The target is the bacterial protein YdfX: MKITPEQAREALDAWICRPGMTQEQATILITEAFWALKERPNIDVQRVTYEGGAIDQRALGVNRVKIFERWKAIDTRDKREKFTALVPAIMEATTG

The starting design is an 85-residue minibinder: SKFLRKLLRSPIAFVLLTLLELSDDPEQKEFAKKFAAAGSYRAALAVVKELKKFVDDPVLKRYLRRTIQHLKRKIAAGGDGGDDD

The site on YdfX combines the N-terminal tail, Met1 to Ile3, with two helical stretches: Gln7 to Trp15, followed by Arg18 in a loop, and Val87 to Thr95. The binder meets it mainly through its second and fifth helices. All structures here are modeled, so every effect on binding is a prediction rather than a measurement.

The first mutant is L19F, and it is predicted to bind more loosely than the starting design. In the binder's second helix, Leu19 nestles among the target's Ile3, Gln7, Ala11 and Met91, with a backbone hydrogen bond to Gln7. Phenylalanine yields no reliable model of the complex, perhaps because its rigid ring fits that space poorly. Leucine stays.

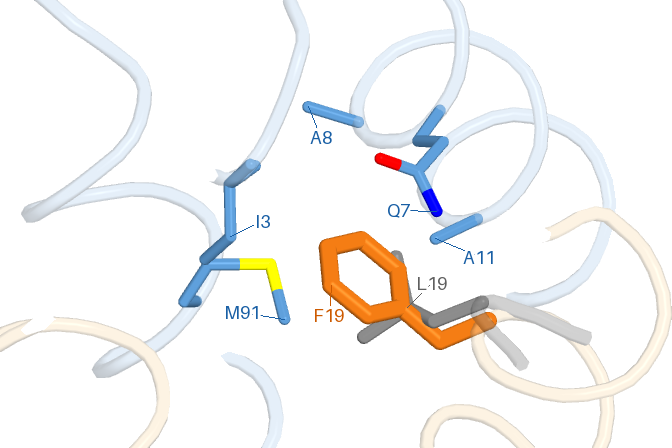
L19F beside target Ile3, Gln7, Ala11 and Met91, with the old side chain gray, the new one orange and target residues blue. Each close-up shows one of several predicted models, with close polar atoms joined by dashes; some don't hold up in repeat predictions, and the text doesn't count them.

With F14K, predicted affinity decreases. Phe14, on the same binder helix, rests against the target's Ala14 and Arg18, while the lysine mutant cannot be placed with confidence. Trading a flat hydrophobic surface for a positive charge beside an arginine is a plausible cause.

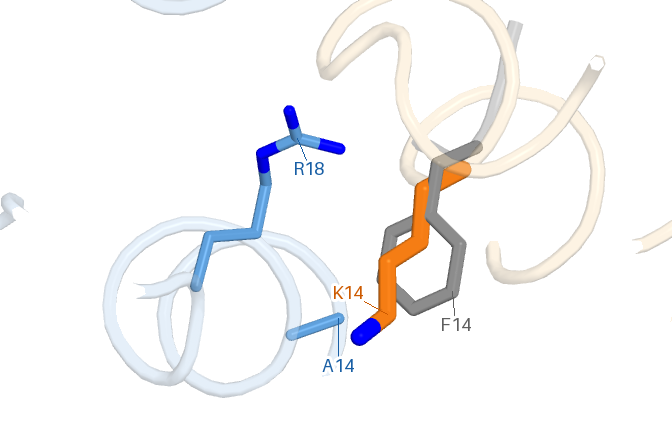
F14K with target Ala14 and Arg18.

As for S23K, modeled binding suffers badly. Ser23 sits in a binder loop and only grazes the target's Gln7. No dependable bound arrangement emerges with lysine, which suggests that even this light contact leaves little tolerance for a long, charged side chain.

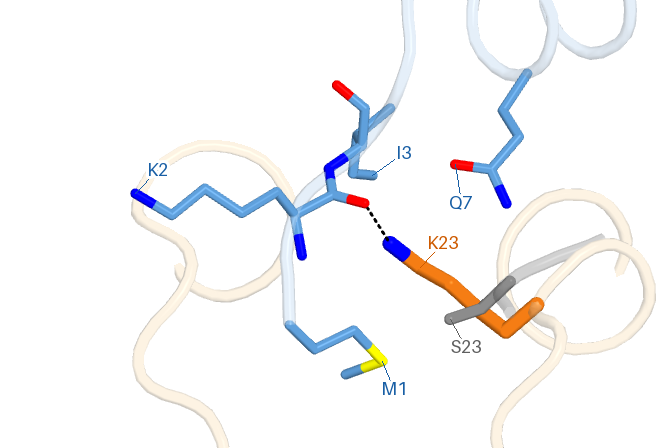
S23K with target Met1, Lys2, Ile3 and Gln7.

Next comes D56A, predicted to bind about as tightly as the running best. Neither aspartate nor alanine makes a lasting target contact from this binder loop, so the charge appears dispensable. The starting design remains the running best.

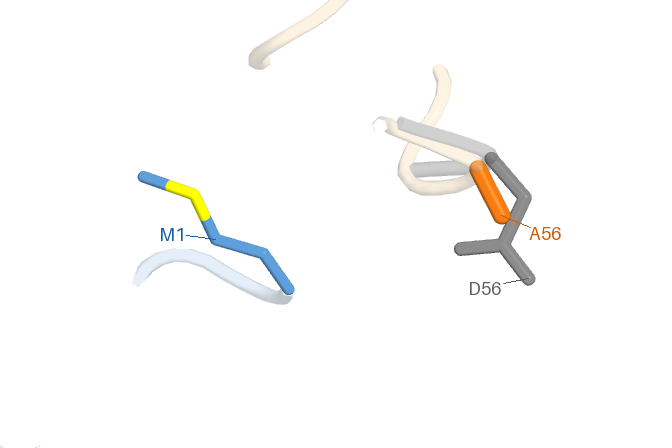
D56A with target Met1.

With L22M, computed affinity rises sharply, and the edit is carried forward. Both side chains lie against the target's Glu10 from the binder's second helix, but the surroundings shift. Binder Val15 now reaches target Trp15, binder Thr18 meets target Ala14, and binder Gln28 hydrogen-bonds to target Gln7, while binder Leu19 loses target Ala11. Flexible, unbranched methionine may let the whole helix settle more comfortably.

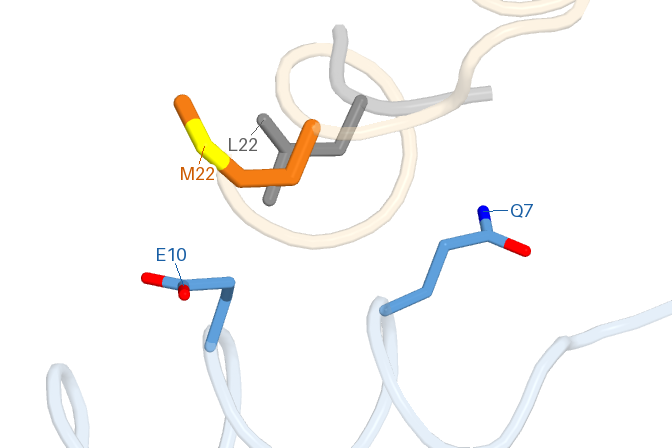
L22M with target Gln7 and Glu10.

For V59T, predicted binding improves, giving a new running best. In the binder's fifth helix, threonine touches the target's Ile3, Pro88 and Met91 just as valine does, with a similar shape but a hydroxyl in place of a methyl. The benefit may be indirect: binder Leu19 regains target Ala11, and binder Gln28 adds a hydrogen bond to the backbone of target Lys2.

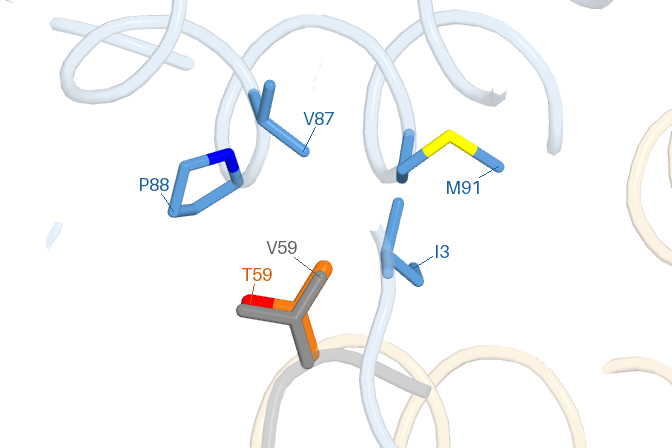
V59T with target Ile3, Val87, Pro88 and Met91.

The pair L19I/Q28E is predicted to make a far looser binder than the running best. The binder's Ile19 keeps most of leucine's contacts but loses target Ile3. In its third helix, Glu28 retains target Met1 and the hydrogen bond to Gln7, but drops the bond to the Lys2 backbone. Packing elsewhere against target Trp15, Ala14 and Gln7 also goes. The altered branching, the new charge or both could be responsible.

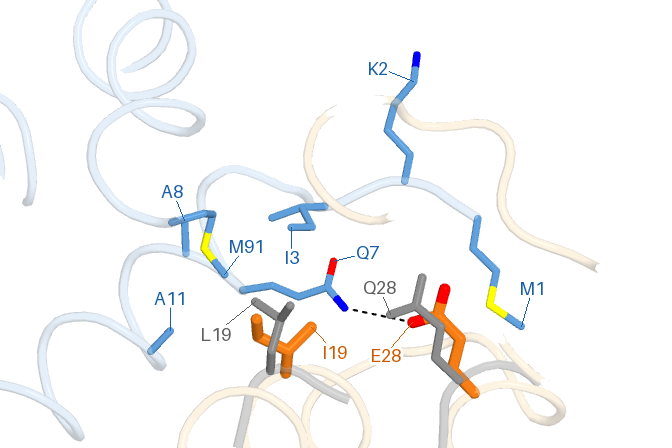
L19I/Q28E with target Met1, Lys2, Ile3, Gln7, Ala11 and Met91.

With Q28I, expected affinity falls steeply. Isoleucine still touches the target's Met1, but its hydrocarbon side chain cannot make glutamine's hydrogen bonds to Lys2 and Gln7. The binder's second helix also loses target Trp15 and Ala14, along with its backbone bond to Gln7. New packing around target Met1 and Gln7 apparently does not compensate.

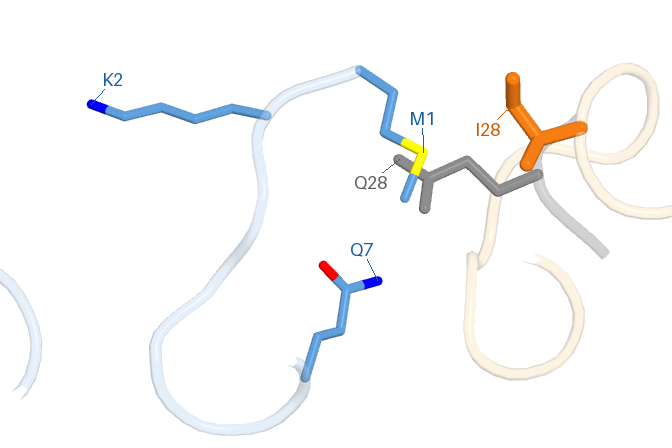
Q28I with target Met1, Lys2 and Gln7.

In the case of Q28F, modeled binding suffers heavily. The ring keeps the contact with target Met1 while forfeiting the same hydrogen bonds, and other binder residues lose contacts with target Trp15, Ile3 and Gln7. Hydrophobic bulk seems a poor substitute for a well-placed amide, and the binder keeps Gln28.

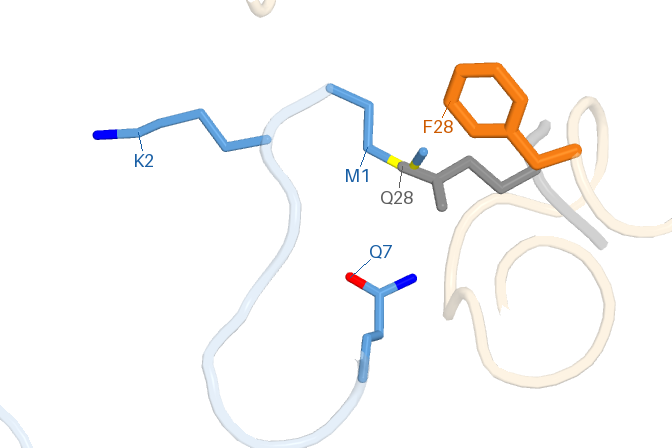
Q28F with target Met1, Lys2 and Gln7.

The mutant F54Y is predicted to hold the target about as tightly as the running best. From the binder's fourth helix, either ring merely brushes the target's Met1, so the added hydroxyl probably has little to do. Phenylalanine is retained.

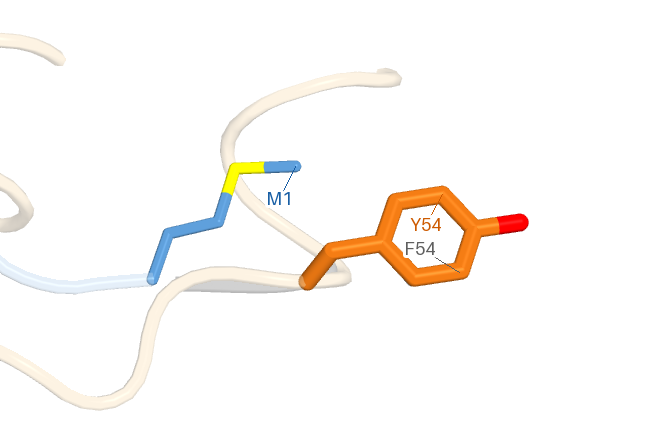
F54Y with target Met1.

With T18I/L60F, computed affinity increases, and both edits join the running best. The binder's Ile18 covers target Ala14 as threonine does, but offers that methyl group a fully nonpolar partner. In the fifth helix, binder Leu60 touches only target Ile3, whereas Phe60 spans Met1, Lys2 and Ile3. Some packing elsewhere on target Arg18, Ala11 and Ile3 is lost. Better hydrophobic coverage could explain the gain, though neither edit is tested alone.

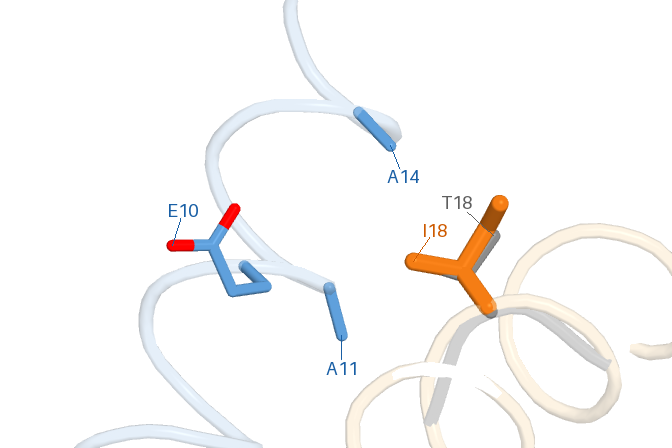
The T18I edit with target Glu10, Ala11 and Ala14.

Turning to V15S/T59W, predicted binding weakens greatly. The binder's Val15, in the second helix, touches target Trp15 and Thr94, and the smaller, polar serine keeps only Thr94. Binder Trp59 adds target Ile3 and Val87 to threonine's Pro88 and Met91, so touching more of the target is no guarantee of improvement. Lost packing at position 15, crowding at 59 or both may be the cause.

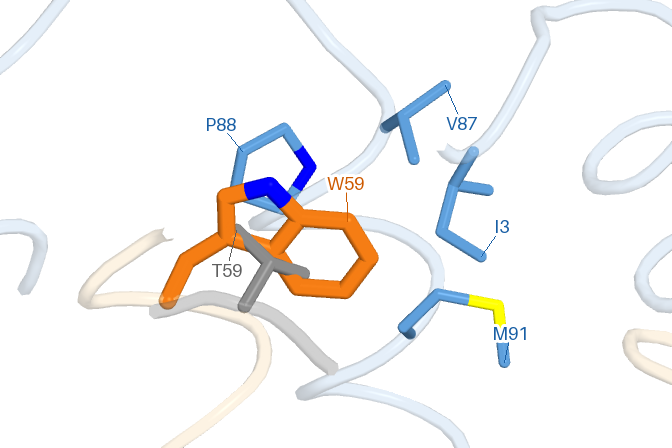
The T59W edit with target Ile3, Val87, Pro88 and Met91.

The next edit, E27H, gives a binder modeled to be about as tight as the running best. Glutamate and histidine both lean on the target's Met1 from the binder's third helix, suggesting that this contact needs no negative charge. The edit is not kept.

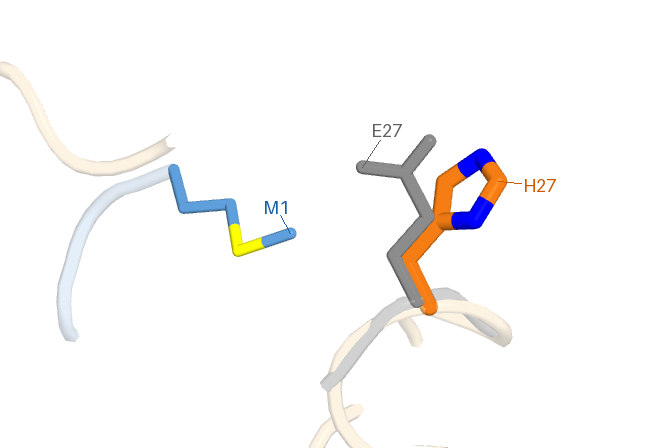
E27H with target Met1.

With E27Q, expected affinity roughly matches the running best. Glutamine removes the charge while preserving glutamate's shape and its contact with target Met1. The position looks tolerant, and the binder continues with Glu27.

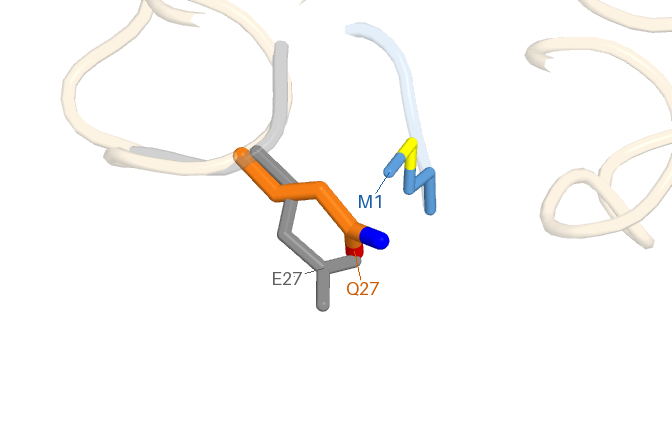
E27Q with target Met1.

When it comes to L19Y, predicted binding suffers severely. Tyrosine keeps target Ile3, Met91 and the backbone bond to Gln7, exchanges packing on Gln7 for Ala11, and gains a hydrogen bond to target Thr94. Meanwhile, binder Gln28 loses its bond to target Lys2, and binder Phe31 leaves target Met1. Taken with L19F, this suggests that an aromatic ring here disturbs the surrounding fit. Leucine stays.

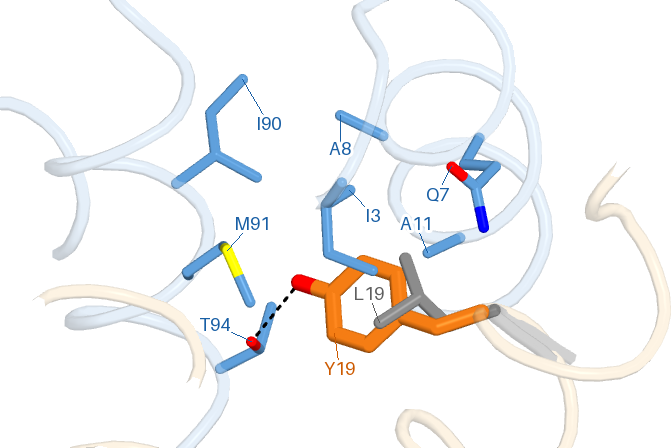
L19Y with target Ile3, Gln7, Ala11, Met91 and Thr94.

The mutant L19Q/M22Y is predicted to bind more loosely than the running best. It puts a polar amide where binder Leu19 meets target Ile3, Gln7 and Met91, and a bulky ring where binder Met22 meets target Glu10. Either could be disruptive, but the modeled complex is too uncertain for contacts to explain the result.

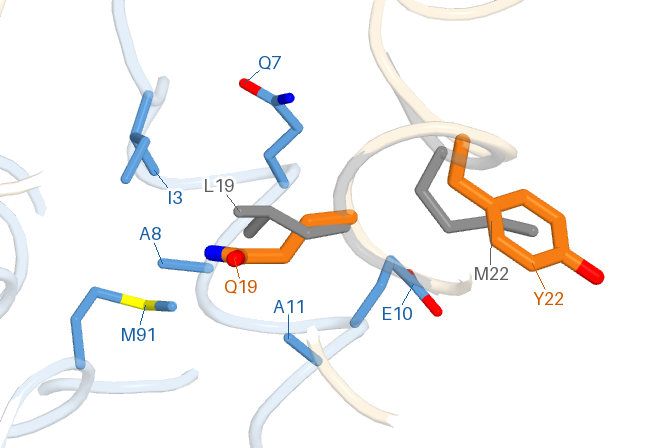
L19Q/M22Y laid onto the earlier design's pose, with target Ile3, Gln7, Glu10, Ala11 and Met91.

The best design overall carries T18I/L22M/V59T/L60F, has a confidently modeled interface and is predicted to bind far better than the start: SKFLRKLLRSPIAFVLLILLEMSDDPEQKEFAKKFAAAGSYRAALAVVKELKKFVDDPTFKRYLRRTIQHLKRKIAAGGDGGDDD

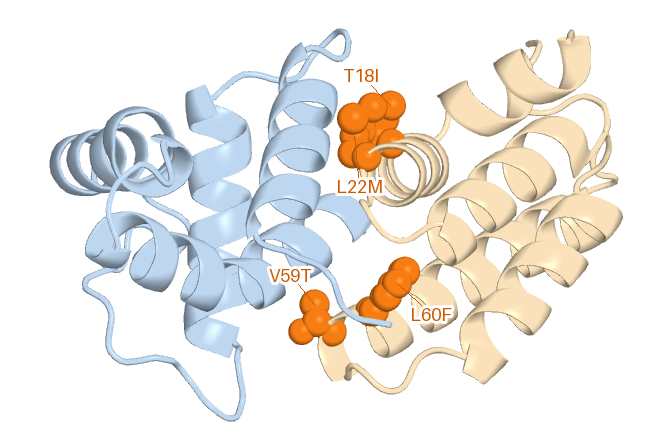
The whole final complex, with the target pale blue, the binder pale orange and side chains that differ from the start as orange spheres.

Against YdfX, the predictions favor a largely hydrophobic face on the binder's second helix. Phe14 lies on target Ala14 and Arg18, Val15 on target Trp15 and Thr94, and Leu19 among target Ile3, Gln7 and Met91. At binder position 22, beside target Glu10, methionine is strongly preferred to leucine. The key polar side chain appears to be the binder's Gln28, whose neutral amide bonds to target Gln7 and the Lys2 backbone.

In the binder's fifth helix, the models favor a small threonine at 59, and phenylalanine at 60 across the target's tail, the latter supported only together with binder Ile18. Other contacts go untested: the backbone of binder Leu8 and Arg9 bonds to target Arg18, binder Tyr63 covers target Met91 and Thr95, and binder Arg66 forms a salt bridge with target Glu92.

Binder positions 27, 54 and 56 tolerate the edits tried. The predictions argue against lysine at 14 or 23, aromatic rings at 19 and hydrophobic replacements at 28. They also disfavor L19I/Q28E, V15S/T59W and L19Q/M22Y, though only as pairs.